Target, a BFD-like [2Fe-2S]-binding domain-containing protein from Wolinella succinogenes: MFDPHHRVLDRIVCECGGKTTREAIVIFQNTSLPFRKAKKLVTGCDRVCCRKALEKLFDMSFYGEFDLDEIERLLG

Starting antibody Fv: VH: EVKLVESGGGLVQPGGSLSLSCAASGFTFSNSFMTWVRQPPGKALEWLALINNKNLGETTEYSASVKGRFTISRDNSQSILYLQMNALRAEDSATYYCTRDNKPAQYIEYWGQGTTLTVSS VL: DIQMTQSPASLSVSVGETVTITCRATKNIILELAWYQQKQGRSPQLLVYAADHLADGVPSRFSGSGSGTQFSLRINSLQSEDFGNYYCQHADDYPFTFGGGTKLEIK

The predicted pose of the binder on its target:
């Protein structure tokens, strides 16, 4: 699980799509789609932008084991 | 250490049925995304089926070659993955691998040693 | 379903040469492609994921490239332990089909 008050949760996770980290986690935890398709639900596009952060977040969401400090670092 | 051990392979007549199992250890099995892949002797790898983790309702996907004949399932309490194979054909003869993706739907890092099925008359 | 076409089907090369194996998808799979090596009598091992990311422990003489529908695996300065079969696999959508394989034989 994770700290529901971690500051990264309210940051935009990718300028494409405009979704927050919190919104991306909800999307990833409620889909059985493979990564590329799940990422498109977050970003609305097929561009490779934000792949590193979203791939890590997808992996964390799938296993339910989060390191939000790492996500914050990846977002810069 | 992640370990996957397949069993249940053997010789079966066409039209017959067989159940394979895969004993898993070294990870939280119920969180895992598990697949079956086969390889006929001297031929290419063929993706067969997957079963999602418990949190995603253990949904399944199948290749067209086995849909309707094969059923993937899991027993999370015993950490066992299954493949029930019905209406077997000669082209189902292969080594069957139990696999676990390191990340869902991206790549297969963990492979068992395989168990061999031969379908012949 | 997305089909993966590998070429060549087989190659005979000498130690020290550079080889390139290609994989073509019937649909745009962006970067969702992995490469595997299978040595004779063994289970496959992951070499590359996400088109160009080397898996842990894989020698730097291996490299992957490509995007969209065309992908390549390159092996620089081929070593005797590199012989075997190579497979690509996409991870765009179910089913996650494999390519037909490339048999690499060392002269």
């Amino acid at each position: 699980m994770f700290d529901p008050h971690h500051r990264v949760l309210d940051r935009i996770v990718c300028e494409c799509g405009g979704k927050t980290t919190r919104e991306a986690i909800v999307i990833f935890q409620n889909t059985s789609l493979p990564f590329r398709k799940a990422k498109k639900l977050v970003t609305g596009c097929d561009r490779v932008c934000c792949r590193k952060a979203l791939e890590k977040l997808f992996d964390m969401s799938f296993y339910g084991e989060f390191d939000l400090d790492e996500i914050e670092r990846l977002l810069g | 250490e992640v370990k996957l051990v397949e069993s249940g392979g053997g010789l079966v007549q066409p039209g017959g049925s067989l159940s394979l199992s895969c004993a898993a250890s070294g990870f939280t099995f119920s969180n895992s995304f598990m697949t079956w892949v086969r390889q006929p002797p001297g031929k290419a790898l063929e993706w067969l089926a997957l079963i999602n983790n418990k949190n995603l309702g253990e949904t399944t996907e199948y290749s067209a070659s086995v849909k309707g004949r094969f059923t993937i399932s899991r027993d999370n309490s015993q950490s066992i993955l299954y493949l029930q194979m019905n209406a077997l054909r000669a082209e189902d003869s292969a080594t069957y691998y139990c696999t676990r993706d390191n990340k869902p739907a991206q790549y297969i890092e963990y492979w068992g040693q395989g168990t061999t099925l031969t379908v012949s008359s | 379903d997305i089909q993966m076409t590998q070429s060549p089907a087989s190659l005979s090369v000498s130690v020290g040469e550079t080889v390139t194996i290609t994989c073509r998808a019937t649909k745009n799979i962006i970067l969702e492609l992995a490469w595997y090596q299978q040595k004779q009598g063994r289970s496959p091992q992951l070499l590359v994921y996400a088109a160009d990311h080397l898996a842990d422990g894989v020698p730097s003489r291996f490299s992957g490239s490509g995007s969209g529908t065309q992908f390549s695996l390159r092996i620089n300065s081929l070593q005797s332990e590199d012989f075997g079969n190579y497979y690509c696999q996409h991870a765009d959508d179910y089913p996650f089909t494999f390519g037909g394989g490339t048999k690499l034989e060392i002269k």

The site combines a loop, Thr31 to Pro34, with helical surfaces bearing basic Arg36, Lys37 and Arg51, acidic Glu55 and Asp59, and aromatic Phe35, Phe58 and Phe62. Antibody residues are marked HC (heavy chain) or LC (light chain) and numbered sequentially along each chain; unmarked residues are the target's. Every structure and effect on binding here is computed, not measured. Each mutant is built on and compared with the incumbent, the best design so far, which is initially the starting Fv.

What does LC Tyr94His do, given that this CDR-L3 tyrosine hydrogen-bonds to the Ser32 backbone and rests on Pro34? It is expected to reduce affinity greatly. The mutant cannot be placed reliably on the target. Histidine is shorter and probably cannot both reach the backbone and cover the proline.

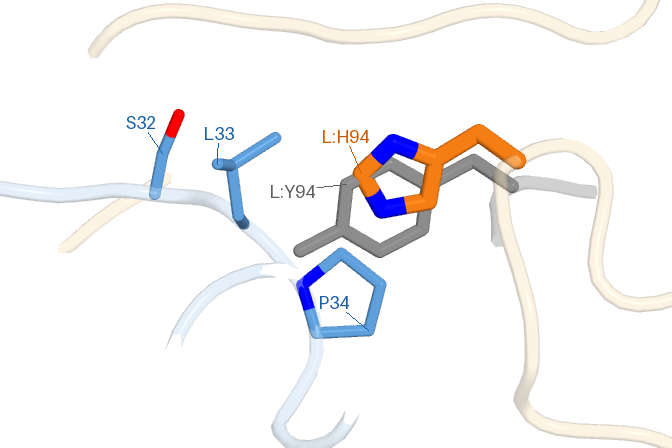
LC Tyr94His beside Ser32, Leu33 and Pro34, with the old side chain gray, the new one orange and the target's residues blue. Each close-up shows one of several predicted models, with close polar atoms joined by dashes; the text counts only contacts that most of the models share.

HC Pro104, in CDR-H3, lies against Phe58 and Phe62; how does HC Pro104Thr fare? Predicted binding is reduced. No dependable pose emerges, but in this setting proline's rigidity or its nonpolar contact with the rings may be missed.

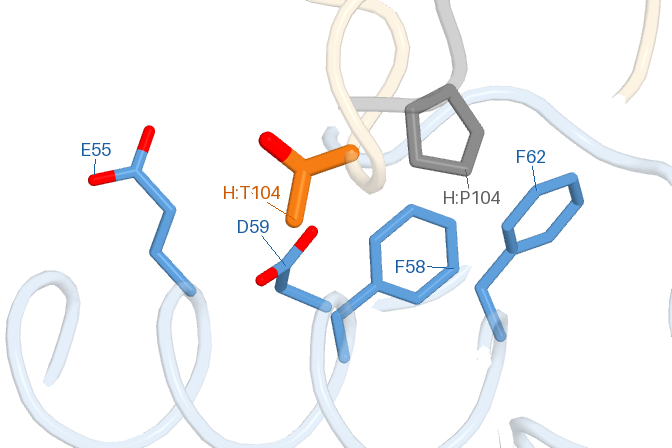
HC Pro104Thr laid onto the earlier pose, with Glu55, Phe58, Asp59 and Phe62.

What follows from HC Asn52Asp, at a CDR-H2 position that only grazes Ser32 and Phe62? The change is expected to reduce affinity. The binding geometry becomes uncertain. Since the shape hardly differs, the likely cost is a negative charge with no positive partner.

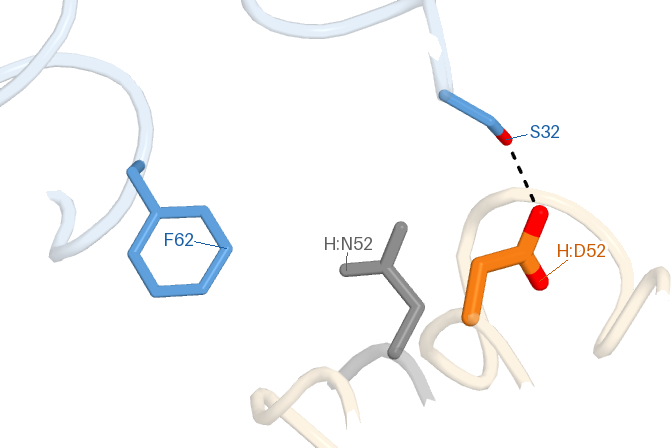
HC Asn52Asp with Ser32 and Phe62.

HC Phe33 contacts Phe62, LC Asp93 contacts Lys37, and LC Phe96 contacts Pro34; what comes of HC Phe33Lys + LC Asp93Leu + LC Phe96Ile? Predicted binding is sharply reduced. The complex has no trustworthy model. Losing aromatic surfaces and an acid beside a lysine could all matter, and their effects cannot be separated.

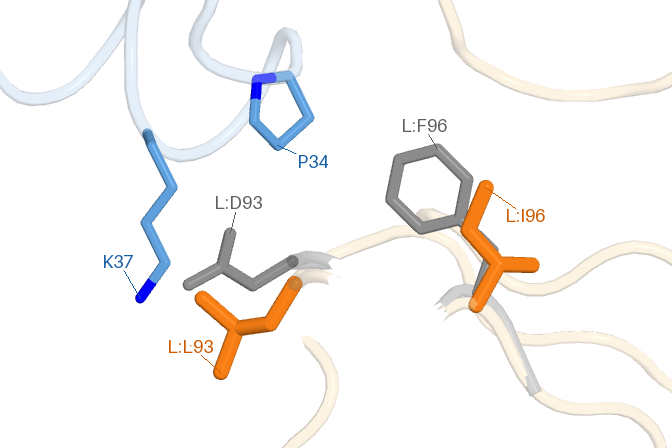
LC Asp93Leu and LC Phe96Ile laid onto the earlier pose, with Pro34 and Lys37.

How does HC Asn52Glu alter that marginal contact with Ser32 and Phe62? A large drop in affinity is expected. Again the pose is unresolved. Glutamate brings aspartate's charge on a longer side chain, suggesting that crowding adds to the penalty.

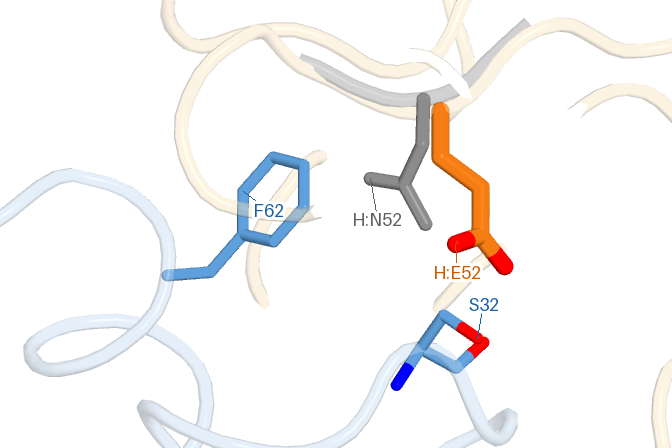
HC Asn52Glu laid onto the earlier pose, with Ser32 and Phe62.

In CDR-H3, HC Lys103 touches Asp59, HC Pro104 touches Phe58 and Phe62, and HC Ala105 touches Pro34; what about HC Lys103Arg + HC Pro104Thr + HC Ala105Leu? Predicted binding is greatly improved, and this mutant becomes the incumbent.

HC Arg103 hydrogen-bonds to the backbone of Thr31 and Leu33 while lying against Phe58 and Phe62. HC Thr104 meets Glu55, Phe58 and Asp59, hydrogen-bonding to the last, and HC Leu105 just brushes Glu55. Elsewhere, HC Asn55 gains a hydrogen bond to the Phe62 backbone and HC Gln106 leaves Phe35. The loop seems to reseat as a unit, with arginine taking over proline's aromatic contacts. That could explain why the threonine, unfavorable alone, fits here, though no single change can claim the gain.

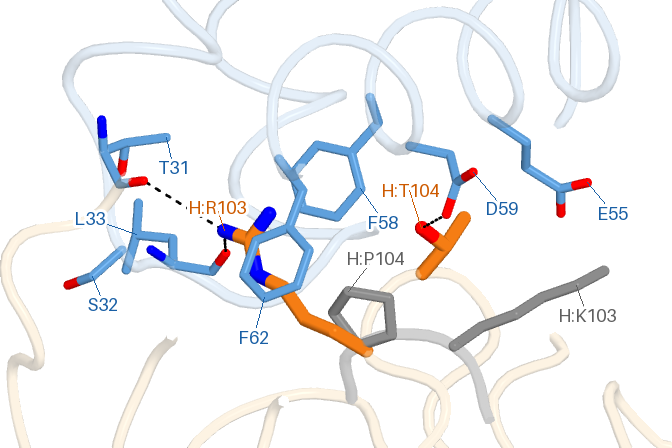
HC Pro104Thr and HC Lys103Arg, with the old binder laid onto the new pose, among Thr31, Ser32, Leu33, Glu55, Phe58, Asp59 and Phe62.

HC Asn53 sits against Phe62 and hydrogen-bonds to its backbone; what is the effect of HC Asn53Val? It is expected to reduce affinity severely. Valine still touches Phe62 but cannot make the hydrogen bond. HC Leu105 and HC Gln106 pick up contacts, yet HC Arg103 loses its backbone bonds and HC Asn31 leaves Tyr63. A branched, nonpolar side chain here may shift the neighboring loops.

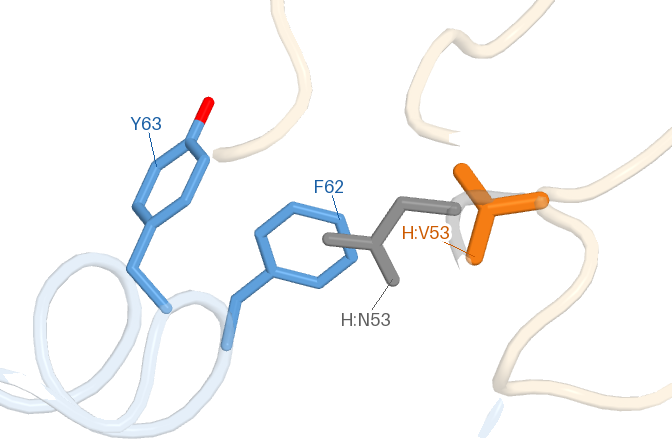
HC Asn53Val with Phe62 and Tyr63.

What does HC Asn52Ser make of the position skimming Ser32 and Phe62? Predicted binding is improved, giving a new incumbent. Serine itself hardly touches Ser32, but HC Phe33 now reaches that residue and HC Leu56 meets Asn30 and Thr31. In exchange, HC Asn53 loses its hydrogen bond and packing with Phe62, and HC Asn31 leaves Tyr63. A small, neutral side chain probably lets the HC settle toward the target loop, which would fit the results with both acids.

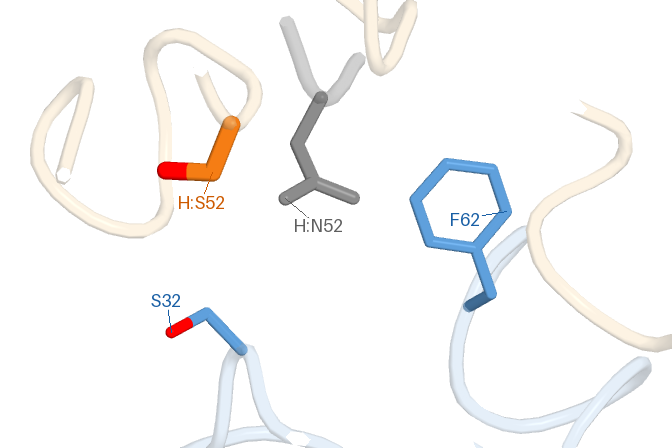
HC Asn52Ser with Ser32 and Phe62.

LC His53, in CDR-L2, has no lasting contact with the target; does LC His53Arg matter? It is expected to enhance affinity, so it joins the incumbent. The longer side chain forms a salt bridge with Glu55. It also approaches the like-charged Arg51, but the attraction apparently outweighs that repulsion.

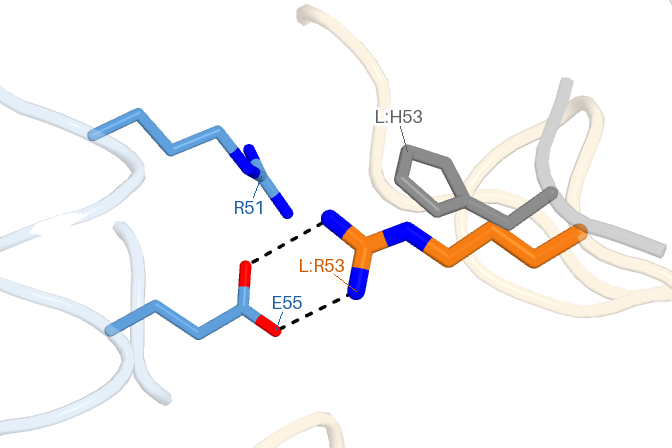
LC His53Arg with Arg51 and Glu55.

HC Arg103 bonds to the Thr31 and Leu33 backbone and touches Ser32, Phe58 and Phe62, while LC Leu31 contacts Arg51 and LC Phe96 contacts Pro34; how does HC Arg103Trp + LC Leu31Val + LC Phe96Tyr compare? Predicted binding is much reduced. No convincing pose is found. Tryptophan cannot reproduce arginine's spread of hydrogen-bond donors, but the shorter valine or the added hydroxyl may also contribute.

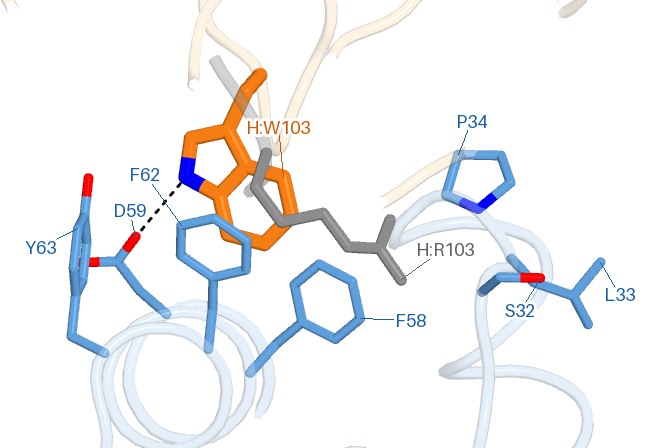
HC Arg103Trp with Ser32, Leu33, Pro34, Phe58, Asp59, Phe62 and Tyr63.

What happens with HC Asn31Arg + HC Arg103Lys + LC Tyr94Phe, where the first old residue touches Phe62 and the others hydrogen-bond to the target loop's backbone? Together they are expected to reduce affinity greatly. The Fv's placement is uncertain. Lysine keeps the charge without the flat guanidinium, and phenylalanine keeps the ring without the hydroxyl. Lost backbone bonds are a plausible cause, although added bulk at HC 31 could be another.

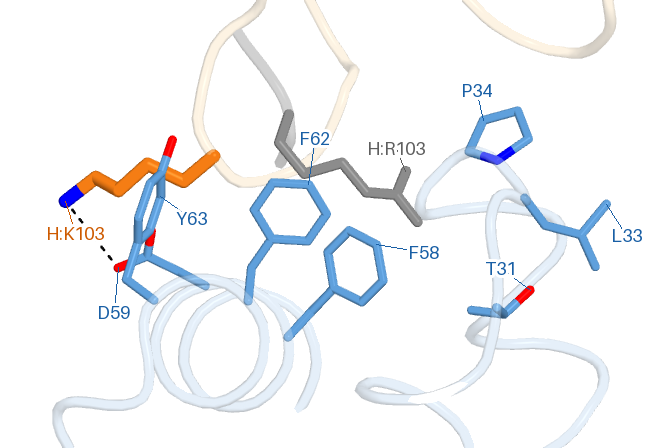
HC Arg103Lys with Thr31, Leu33, Pro34, Phe58, Asp59, Phe62 and Tyr63.

LC Glu32, in CDR-L1, lies against Arg36 and forms a salt bridge with Arg51; what does LC Glu32Val bring? Predicted binding falls steeply. Valine keeps no steady target contact, and across the interface HC Asn31 and HC Phe33 both lose Phe62. An acid between these arginines probably helps orient the whole Fv.

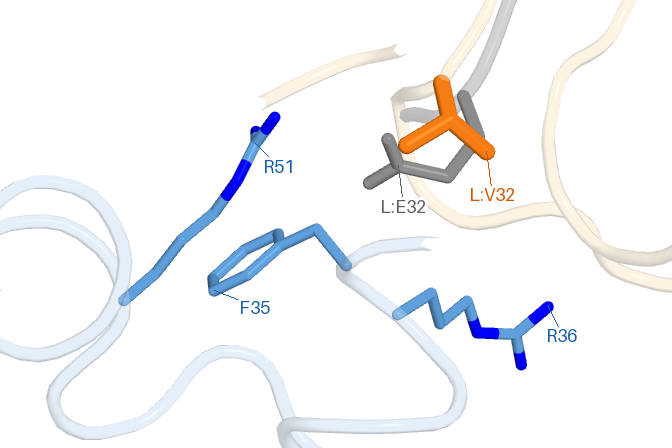
LC Glu32Val with Phe35, Arg36 and Arg51.

What does HC Arg103Ser do by itself to the residue linking the target loop with Phe58 and Phe62? Affinity is expected to be far lower. The mutant yields no reliable pose. Serine is presumably too short to span these surfaces, and this isolated change supports a central role for the arginine.

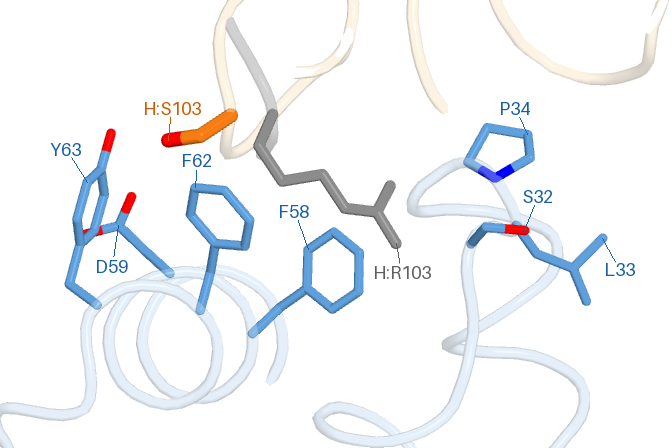
HC Arg103Ser laid onto the earlier pose, with Ser32, Leu33, Pro34, Phe58, Asp59, Phe62 and Tyr63.

LC Arg53 pairs with Glu55 near Arg51, LC Asp92 pairs with Arg36, and LC Asp93 touches Lys37; what results from LC Arg53Glu + LC Asp92Met + LC Asp93Glu? Predicted binding is strongly reduced. The docking is too uncertain to read. Neither salt bridge can survive, and an acid would face Glu55, so a poorer charge match is likely, though each change's share is unknown.

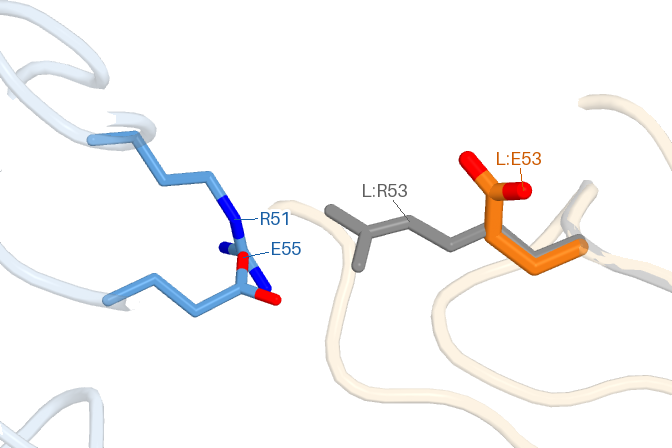
LC Arg53Glu laid onto the earlier pose, with Arg51 and Glu55.

HC Thr59, in CDR-H2, hydrogen-bonds to Ser32; how does HC Thr59Ile perform? Predicted binding is essentially unchanged, and the incumbent keeps threonine. Isoleucine loses the bond and only skims Ser32. Perhaps water serves the serine about as well as the threonine does.

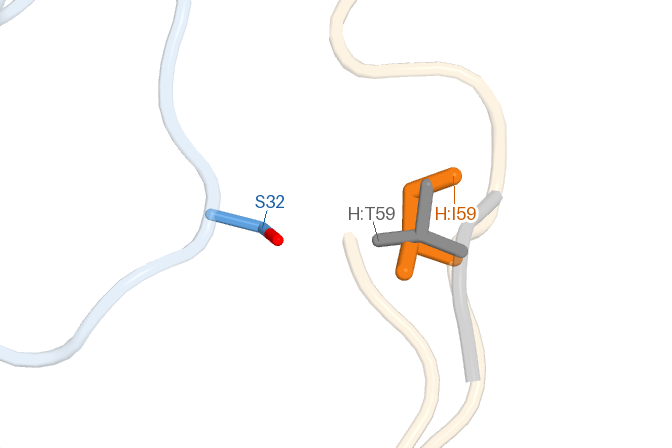
HC Thr59Ile with Ser32.

What does LC Tyr94Ile mean for the residue that bonds to the Ser32 backbone and covers Pro34? It is expected to reduce affinity markedly. Isoleucine makes no persistent contact, HC Phe33 loses Ser32 and Phe62, and HC Leu56 loses Asn30. New contacts, including a salt bridge from LC Asp93 to Lys37, do not compensate. As with histidine, tyrosine's long ring and terminal hydroxyl seem hard to replace.

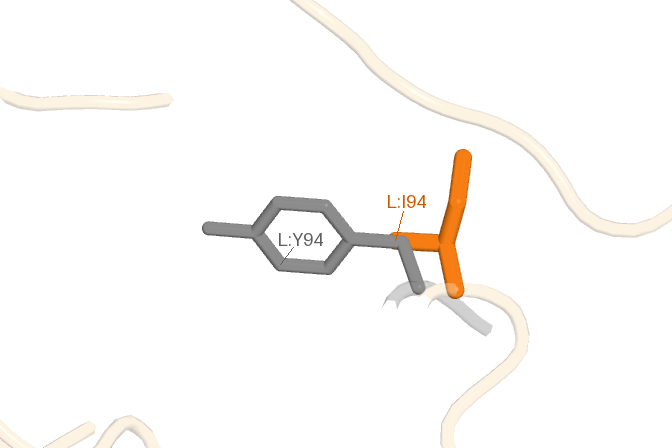
LC Tyr94Ile, with the old binder laid onto the new pose and no target residue close enough to draw.

HC Asn53 again touches Phe62 in the incumbent, now without a hydrogen bond; what is the effect of HC Asn53Ser? Expected affinity stays about level, and the incumbent stands. Serine keeps the contact, and HC Leu56 also reaches Phe62. Compared with the earlier valine, this suggests that a compact polar residue suits the position, although the two are tested in different backgrounds.

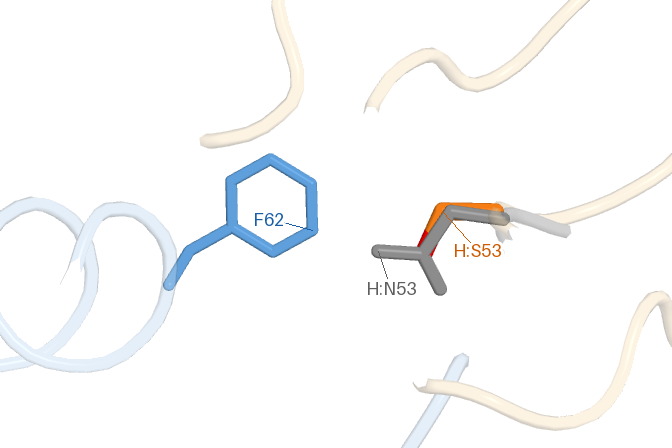
HC Asn53Ser with Phe62.

The best design overall carries HC Asn52Ser + HC Lys103Arg + HC Pro104Thr + HC Ala105Leu + LC His53Arg. Its interface is modelled with confidence, and its predicted binding is greatly improved over the start.

Its sequence: VH: EVKLVESGGGLVQPGGSLSLSCAASGFTFSNSFMTWVRQPPGKALEWLALISNKNLGETTEYSASVKGRFTISRDNSQSILYLQMNALRAEDSATYYCTRDNRTLQYIEYWGQGTTLTVSS VL: DIQMTQSPASLSVSVGETVTITCRATKNIILELAWYQQKQGRSPQLLVYAADRLADGVPSRFSGSGSGTQFSLRINSLQSEDFGNYYCQHADDYPFTFGGGTKLEIK

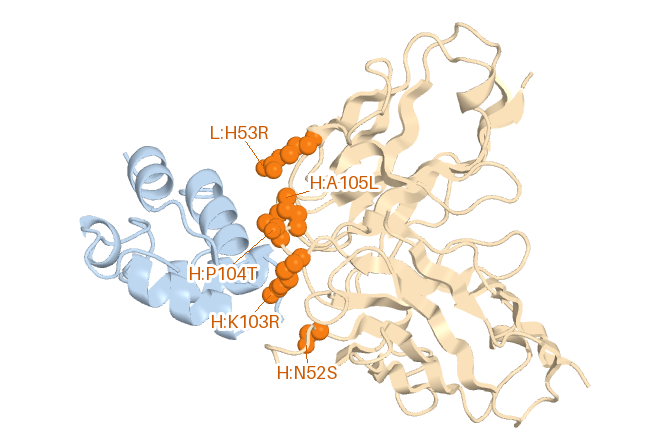
The whole final complex, with the target pale blue, the binder pale orange and the side chains that differ from the start as orange spheres.

The predictions favor a binder that holds the Thr31 to Pro34 loop by its backbone. Arginine at HC 103 does so while also lying on Phe58 and Phe62, and tyrosine at LC 94 does so while covering Pro34. Aromatic HC Phe33 and LC Phe96 back them up, though neither is tested alone. Threonine at HC 104, bonded to Asp59, and leucine at HC 105, against Phe35 and Glu55, are favored only as a set with the arginine.

On the LC, the predictions favor matched charges: glutamate at LC 32 for Arg51, arginine at LC 53 for Glu55 and, less certainly, aspartate at LC 92 for Arg36. HC 52 is best small and neutral, HC 53 accepts asparagine or serine, and HC 59 tolerates losing its hydroxyl. They argue against acids at HC 52, valine at HC 53, removing the charge at LC 32, and shortening the side chains at HC 103 or LC 94.